The target is YcgL domain-containing protein OPDIPICF_02519, from a BD1-7 clade bacterium.

Target sequence: MKKDMNSKLLCSVYRSASREGMYLYVKTSDELSKVPDALISLLGQPELVMKFLVVPEKSVARVTGQAVMDAIEEKGFYLQMPLVEDDDMADIAQKNSKLNKLA

Starting nanobody, numbered sequentially along the chain: QVKLQQSGGGLVQPGGSLRLSCAASESFSPIALLGWYRQAPGNQRELVATILDEDLRYYADSVKGRFTISRDNAKNTVYLQMNNLEPGDTAVYYCNLIILSLPSGGPNYWGQGTQVTVSS

In silico complex, binder last:
């Protein structure tokens, strides 16, 4: 997989008014212009909460900067979904795995 | 390649109800945005309703309180329940699927359209 160049990308981050933990990352110069209208409508009135410079090797929330830059180049945006973790089920599965050597 | 097959629609009197269905040929992806659009003759296609999951839905102001979007993941189907229909609801209705997953750009899929006519 070819890594994007050593470029940096100035990103704007919008918070969803509709669901906590949902964030939309875009190229600052594009604002929301490359985001599907259905997604903008679903997010409510997305609120700009920060701008920052994304670099490939630095983590952005739960992914690499490269992943964010790739998504923006390809689709015009990166959507961070809220974590839907089944922590209780994961905990139970991990305990059972130790006893039963489940992979 | 996902295909969207629409059903429902037809002619109804004002105040009546219709239910539109849109079945996908494959299981919905884990992150799929489903919606309904409509287009009356001479107008641009407009968003009517969209759904991400059972807790996150959007409705255009013109249909709020009358239309309900829902999805049944087991049947790979999205629905639009339309109540208290008005002549202004007359249009061809299209279902829409946008796949939001990474890393590739999600395809934008459309159903074939179904006519809804509300006539007094």
């Amino acid at each position: 997989m070819k890594k994007d160049m050593n470029s940096k990308l100035l990103c704007s981050v919008y918070r969803s008014a509709s669901r906590e933990g949902m964030y939309l990352y875009v190229k600052t110069s594009d604002e929301l212009s490359k985001v599907p209208d259905a997604l903008i409508s679903l997010l409510g009135q997305p609120e700009l909460v920060m701008k920052f410079l994304v670099v490939p090797e630095k983590s952005v929330a739960r992914v690499t900067g490269q992943a964010v830059m790739d998504a923006i180049e390809e689709k015009g945006f990166y959507l961070q979904m809220p974590l839907v973790e089944d922590d209780d089920m994961a905990d139970i599965a991990q305990k059972n795995s130790k006893l039963n050597k489940l992979a | 390649q996902v295909k969207l097959q629409q059903s429902g629609g037809g002619l109804v009197q004002p105040g009546g109800s219709l239910r539109l269905s849109c079945a996908a040929s494959e299981s919905f992806s884990p992150i799929a945005l489903l919606g309904w659009y409509r287009q009356a003759p001479g107008n641009q296609r407009e968003l009517v309703a969209t759904i991400l999951d059972e807790d996150l839905r959007y409705y255009a102001d013109s249909v709020k309180g009358r239309f309900t979007i829902s999805r049944d993941n087991a049947k790979n189907t999205v629905y639009l329940q339309m109540n208290n229909l008005e002549p202004g609801d007359t249009a061809v209705y299209y279902c829409n699927l946008i796949i939001l997953s990474l890393p590739s750009g999600g395809p934008n899929y459309w159903g074939q359209g179904t006519q809804v006519t509300v006539s007094s």

Every structure and binding outcome here is computed, not measured by experiment.

## Round 1: D55R/Y58F

In the binder's CDR2, D55 grazes target R19, and Y58 rests on target S41 and L42. What does D55R/Y58F do?

Prediction: Affinity is about unchanged, and the starting design remains the incumbent. F58 keeps the tyrosine's contacts, suggesting that the hydroxyl is dispensable. R55 only brushes target V84 and D87. At target R19, binder D53 loses a salt bridge while the backbone of binder R57 gains a hydrogen bond.

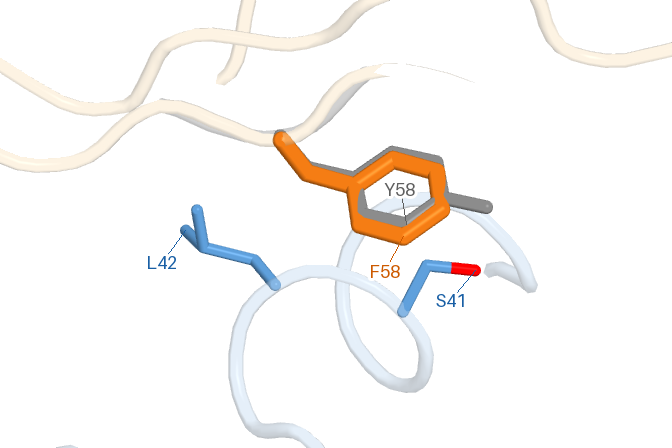
Y58F beside target S41 and L42, with the old side chain gray, the new one orange and target residues blue. The close-ups each come from a single predicted structure, whose polar contacts are dashed; some don't hold up in repeat predictions, and the text doesn't count them.

## Round 2: L52V/L100W

Binder L52, in CDR2, nestles against target L42 and M81, while L100, in CDR3, skims target K75, F77 and L79. How does L52V/L100W fare?

Prediction: It ranks far lower than the incumbent. No reliable bound arrangement emerges. Valine may be too short for the hydrophobic patch, or tryptophan too bulky for its site, but the pairing leaves the cause open.

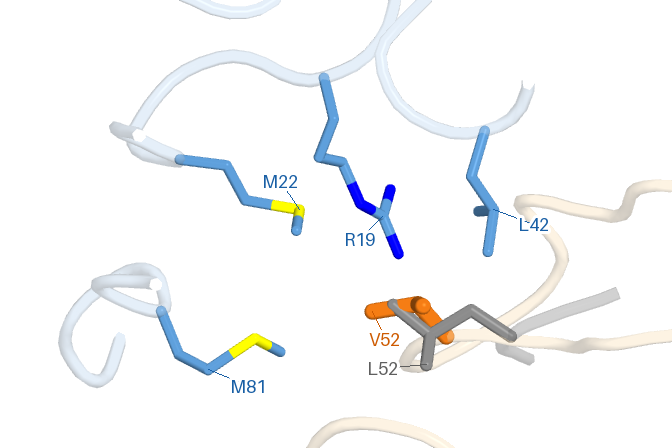
L52V with target R19, M22, L42 and M81.

## Round 3: L52E/G106E

Binder L52 lies on target L42 and M81, and G106, in CDR3, has only a glancing contact with target K75. What follows from L52E/G106E?

Prediction: Affinity is much lower, and the binder cannot be placed with confidence. Burying a carboxylate among greasy side chains would be costly, though E106 could also be responsible.

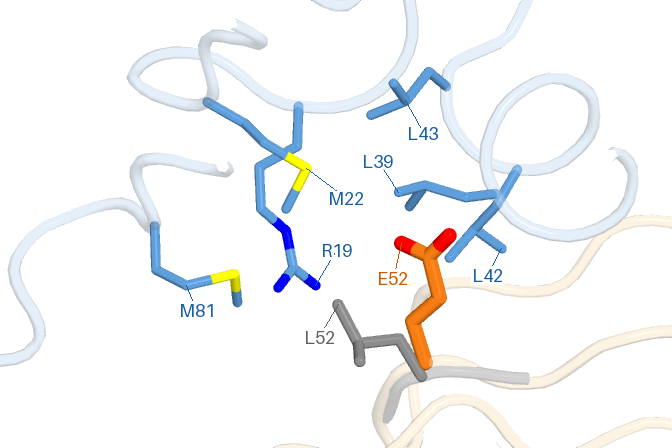
L52E, overlaid on the incumbent's pose, among target R19, M22, L39, L42, L43 and M81.

## Round 4: R57Q/Y58N

In CDR2, binder R57 just reaches target L42, and Y58 leans on target S41 and L42. Does R57Q/Y58N change the ranking?

Prediction: The variant scores about level with the incumbent and is not kept. Q57 remains peripheral. N58 sits against S41 and hydrogen-bonds to its side chain and backbone, but neither it nor binder L56 now packs against L42. The polar gains may offset the lost hydrophobic contact.

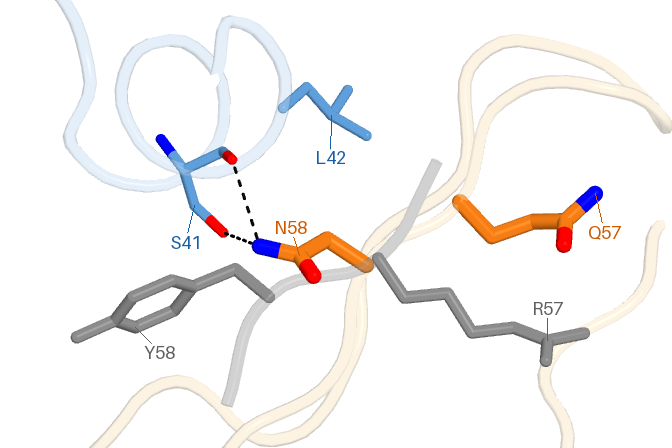
R57Q/Y58N near target S41 and L42.

## Round 5: D55R

Binder D55 makes faint contact with target R19. What does D55R do alone?

Prediction: Affinity hardly moves, so the incumbent stays. R55 brings its positive charge close to R19, and binder D53 loses its salt bridge to that residue. Both sound unfavorable, so the contacts do not explain the even result.

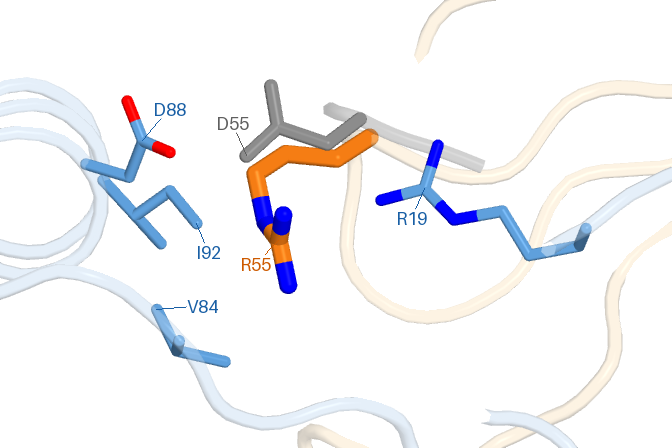
D55R with target R19, V84, D88 and I92.

## Round 6: L102P

Binder L102, in CDR3, rests against target Y78. How does L102P compare?

Prediction: It ranks alongside the incumbent and is set aside. P102 also lies against Y78, so a compact nonpolar ring seems sufficient in this arrangement of the loop.

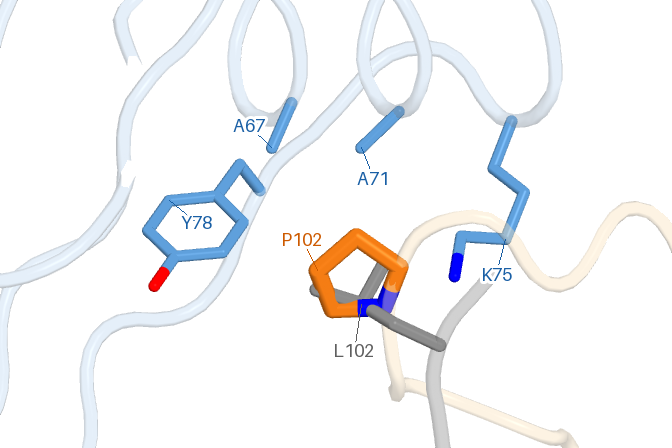
L102P with target A67, A71, K75 and Y78.

## Round 7: G106N

Binder G106 has no side chain and only grazes target K75. What is the effect of G106N?

Prediction: Affinity is much higher, and this variant becomes the incumbent. N106 hydrogen-bonds to both the side chain and backbone of K75, and lies against K75 and target F77.

The neighboring loop residues join in. Binder L102 leaves target Y78 and bonds to K75 through its backbone, while the backbone of binder G105 bonds to K75 and to the backbone of target E74. The small amide, both a donor and an acceptor, probably anchors CDR3 at this helix end.

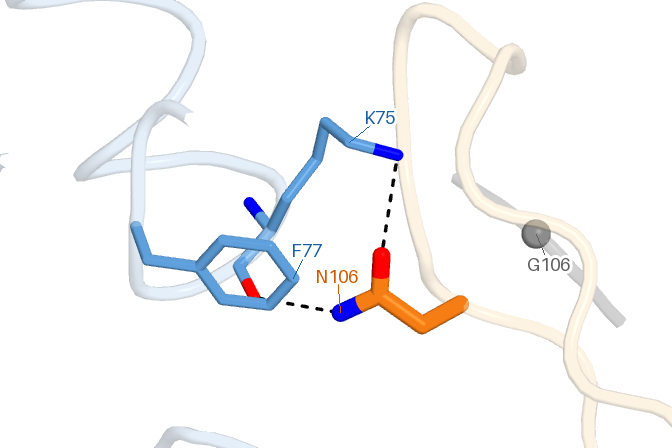
G106N with target K75 and F77.

## Round 8: N106W

Binder N106 hydrogen-bonds to target K75 and contacts target F77. Where does N106W rank?

Prediction: It falls far below the incumbent. W106 still covers K75 and F77, but the asparagine's hydrogen bonds are gone and the binder shifts. Binder I31 gains contact with target M81, while S104 and G105 lose their bonds to the target's E74/K75 site. A larger contact surface apparently cannot substitute for this polar network.

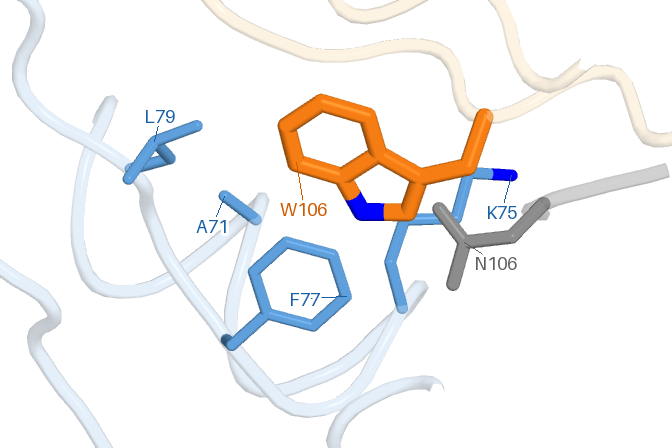
N106W with target A71, K75, F77 and L79.

## Round 9: S104N

Binder S104, in CDR3, hydrogen-bonds to target E74. What happens with S104N?

Prediction: The replacement greatly impairs binding. N104 finds no lasting partner. The backbone bonds from binder L102 to target K75 and from binder G105 to E74 disappear, as does binder L56's contact with target R19. Serine's short reach may be what lets its side chain and the nearby backbone engage together.

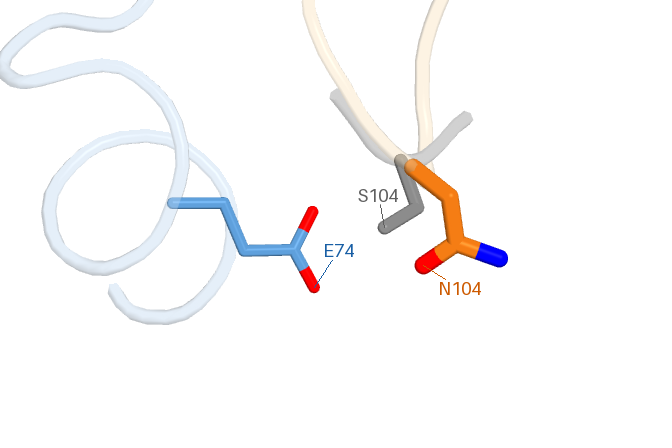
S104N beside target E74.

## Round 10: L52N/L102V

Binder L52 contacts target L42 and M81, and the backbone of binder L102 bonds to target K75. How does L52N/L102V score?

Prediction: It scores far below the incumbent, with no dependable docking arrangement. Asparagine may suit the hydrophobic patch poorly, and the branched valine may distort CDR3. Neither effect is isolated.

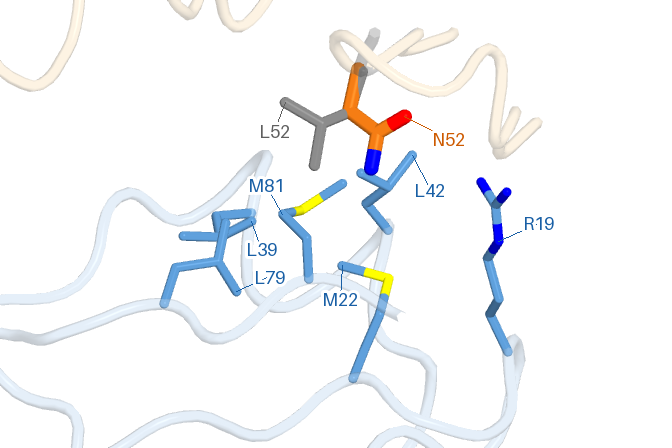
L52N, overlaid on the incumbent's pose, among target R19, M22, L39, L42, L79 and M81.

## Round 11: P103R

Binder P103, in CDR3, lightly brushes target E74 and K75. What does P103R bring?

Prediction: Affinity is much lower, even though R103 forms a salt bridge with target D70. The contacts do not account for the drop. One possibility is that proline's rigidity helps shape the loop.

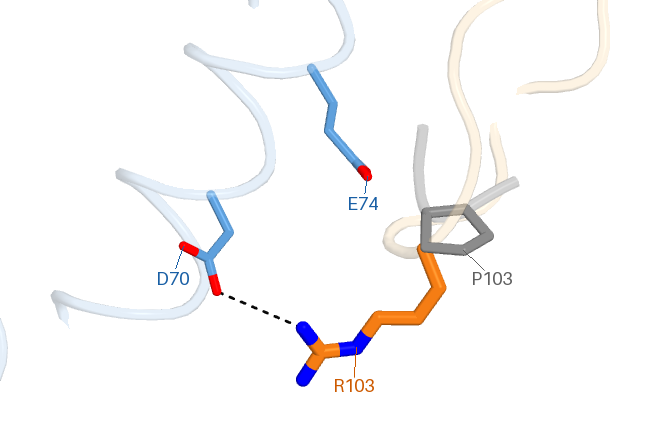
P103R with target D70 and E74.

## Round 12: D55R/L102P

Binder D55 skims target R19, and L102 bonds through its backbone to target K75. What does D55R/L102P do in a design carrying N106?

Prediction: The pair ranks far lower than the incumbent. R55 stays marginal near R19, and P102 has no stable target contact. Binder S104 and G105 also lose their bonds to the E74/K75 site.

Each replacement was neutral in the starting design, where position 102 made a packing contact. Proline lacks a backbone NH and restricts loop shape, making it the likelier cause now, though this round does not separate the two.

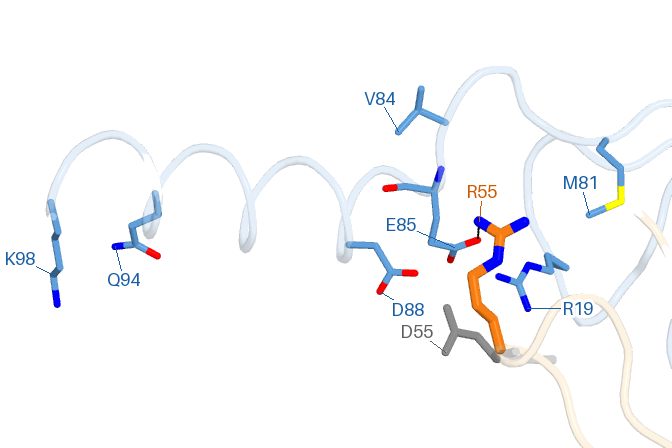
D55R with target R19, M81, V84, E85, D88, Q94 and K98.

## Round 13: D55P

Binder D55 is only loosely in touch with target R19. Does D55P matter?

Prediction: Affinity is essentially the same, and the incumbent stands. P55 makes no persistent target contact, which suggests that the aspartate contributes little.

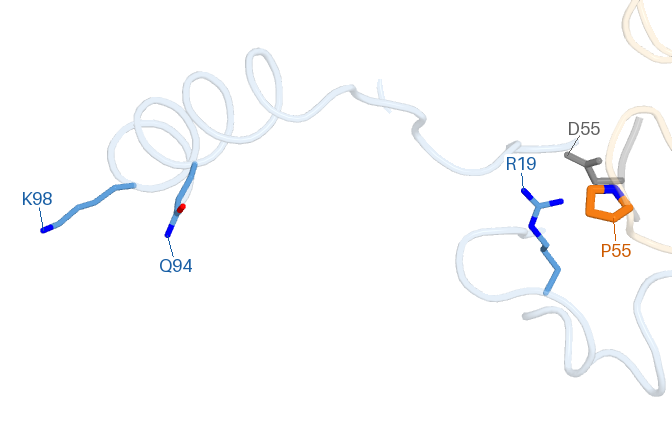
D55P with target R19, Q94 and K98.

## Round 14: D53T/D55R

In the incumbent's CDR2, D53 grazes target M81 and D55 grazes target R19. What comes of D53T/D55R?

Prediction: Affinity is higher, and the variant takes over as incumbent. T53 sits against target E85 and hydrogen-bonds to it. R55 lies along target V84 and E85 and forms a salt bridge with target D88. Binder L56 adds contacts with M81 and E85.

Removing two negative charges plausibly lets CDR2 approach this acidic helix. D55R brought no gain in its earlier settings and D53T is untested alone, so the credit belongs to the pair.

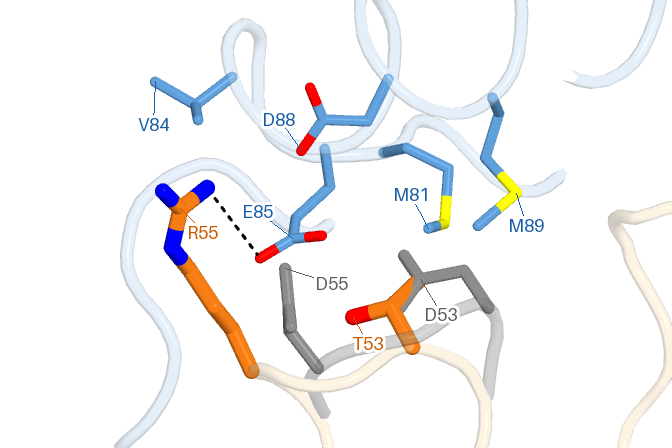
D53T/D55R with target M81, V84, E85, D88 and M89.

## Round 15: Y58D

Binder Y58 rests on target S41 and L42. How does the design respond to Y58D?

Prediction: It scores far below the incumbent. D58 retains both contacts and hydrogen-bonds to S41. Binder Y37 engages target D37 and binder L100 meets target F77, but other contacts fade: binder T53's packing with E85, L56's with L42, and S104's bond to E74. Since neutral asparagine was tolerated in an earlier design, a charge beside L42 may be the difficulty.

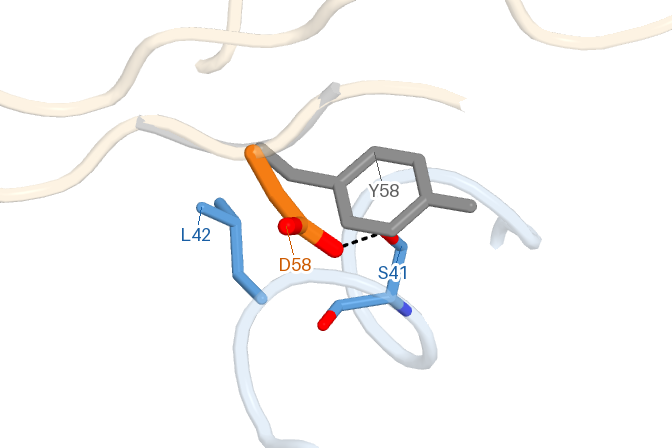
Y58D with target S41 and L42.

## Round 16: Y58R

Binder Y58 offers target S41 and L42 an uncharged ring. What about Y58R?

Prediction: This replacement impairs binding by a wide margin. R58 touches L42 and hydrogen-bonds to target S18, and binder L100 gains contact with target F77. However, binder L52, T53 and L56 lose their packing against target L42, E85 and M81, respectively. A charge of either sign here seems to unsettle CDR2.

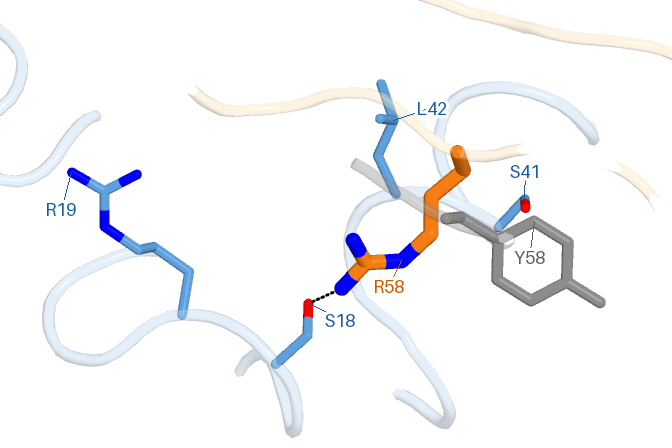
Y58R with target S18, R19, S41 and L42.

## Round 17: G105M

The backbone of binder G105, in CDR3, hydrogen-bonds to target E74 and K75. What is the result of G105M?

Prediction: Affinity is much lower than the incumbent's. M105 merely brushes E74. Binder S101 gains a backbone bond to K75, but L102 and S104 lose their hydrogen bonds, and T53 loses its packing with target E85. The loop probably needs glycine's small size or unusual backbone angles.

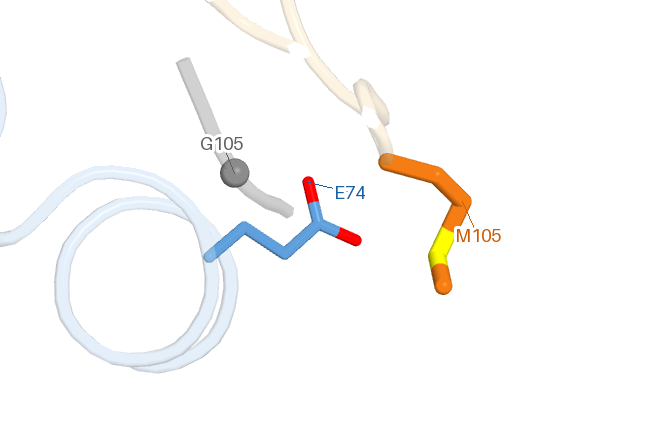
G105M beside target E74.

## What the target favors

The best design carries D53T/D55R/G106N. Its predicted affinity is far higher than that of the starting nanobody, and its modelled interface is moderately confident.

Final sequence: QVKLQQSGGGLVQPGGSLRLSCAASESFSPIALLGWYRQAPGNQRELVATILTERLRYYADSVKGRFTISRDNAKNTVYLQMNNLEPGDTAVYYCNLIILSLPSGNPNYWGQGTQVTVSS

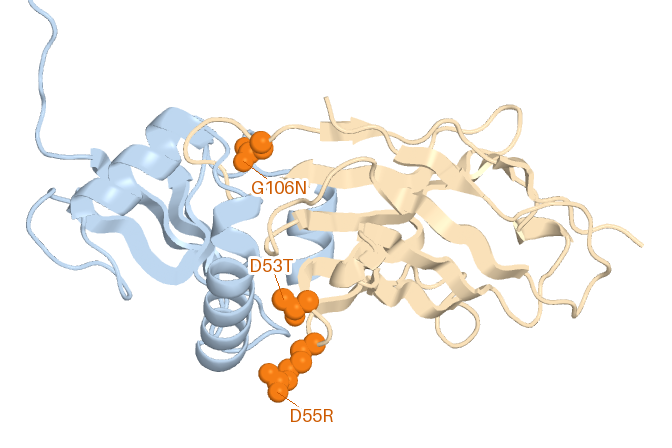
The final complex, with the target pale blue, the binder pale orange and the side chains that differ from the start as orange spheres.

At target E74, K75 and F77, the predictions favor a precisely shaped, hydrogen-bonding CDR3. Binder N106 supplies a small amide, S104 a short hydroxyl, and L100, L102 and G105 supply backbone bonds. Keeping P103 and G105 appears to preserve that shape.

Around target A38, L39, L42 and M81, they favor mostly nonpolar cover from binder L33, L47, T50, L52 and L56. Leucine is the safest choice at 52, although every alternative was tested with a second replacement. Position 58 appears to need an uncharged side chain: tyrosine is retained, and phenylalanine and asparagine were tolerated in early paired replacements.

At target V84, E85 and D88, they favor binder T53 and R55 together, a neutral hydroxyl and a long cation facing an acidic helix.

The predictions argue against charge at 58, larger side chains at 104 and 105, tryptophan at 106 and, more tentatively, proline at 102 once its backbone is engaged. They also disfavor gaining an isolated salt bridge or hydrogen bond at the expense of loop shape or the surrounding contacts.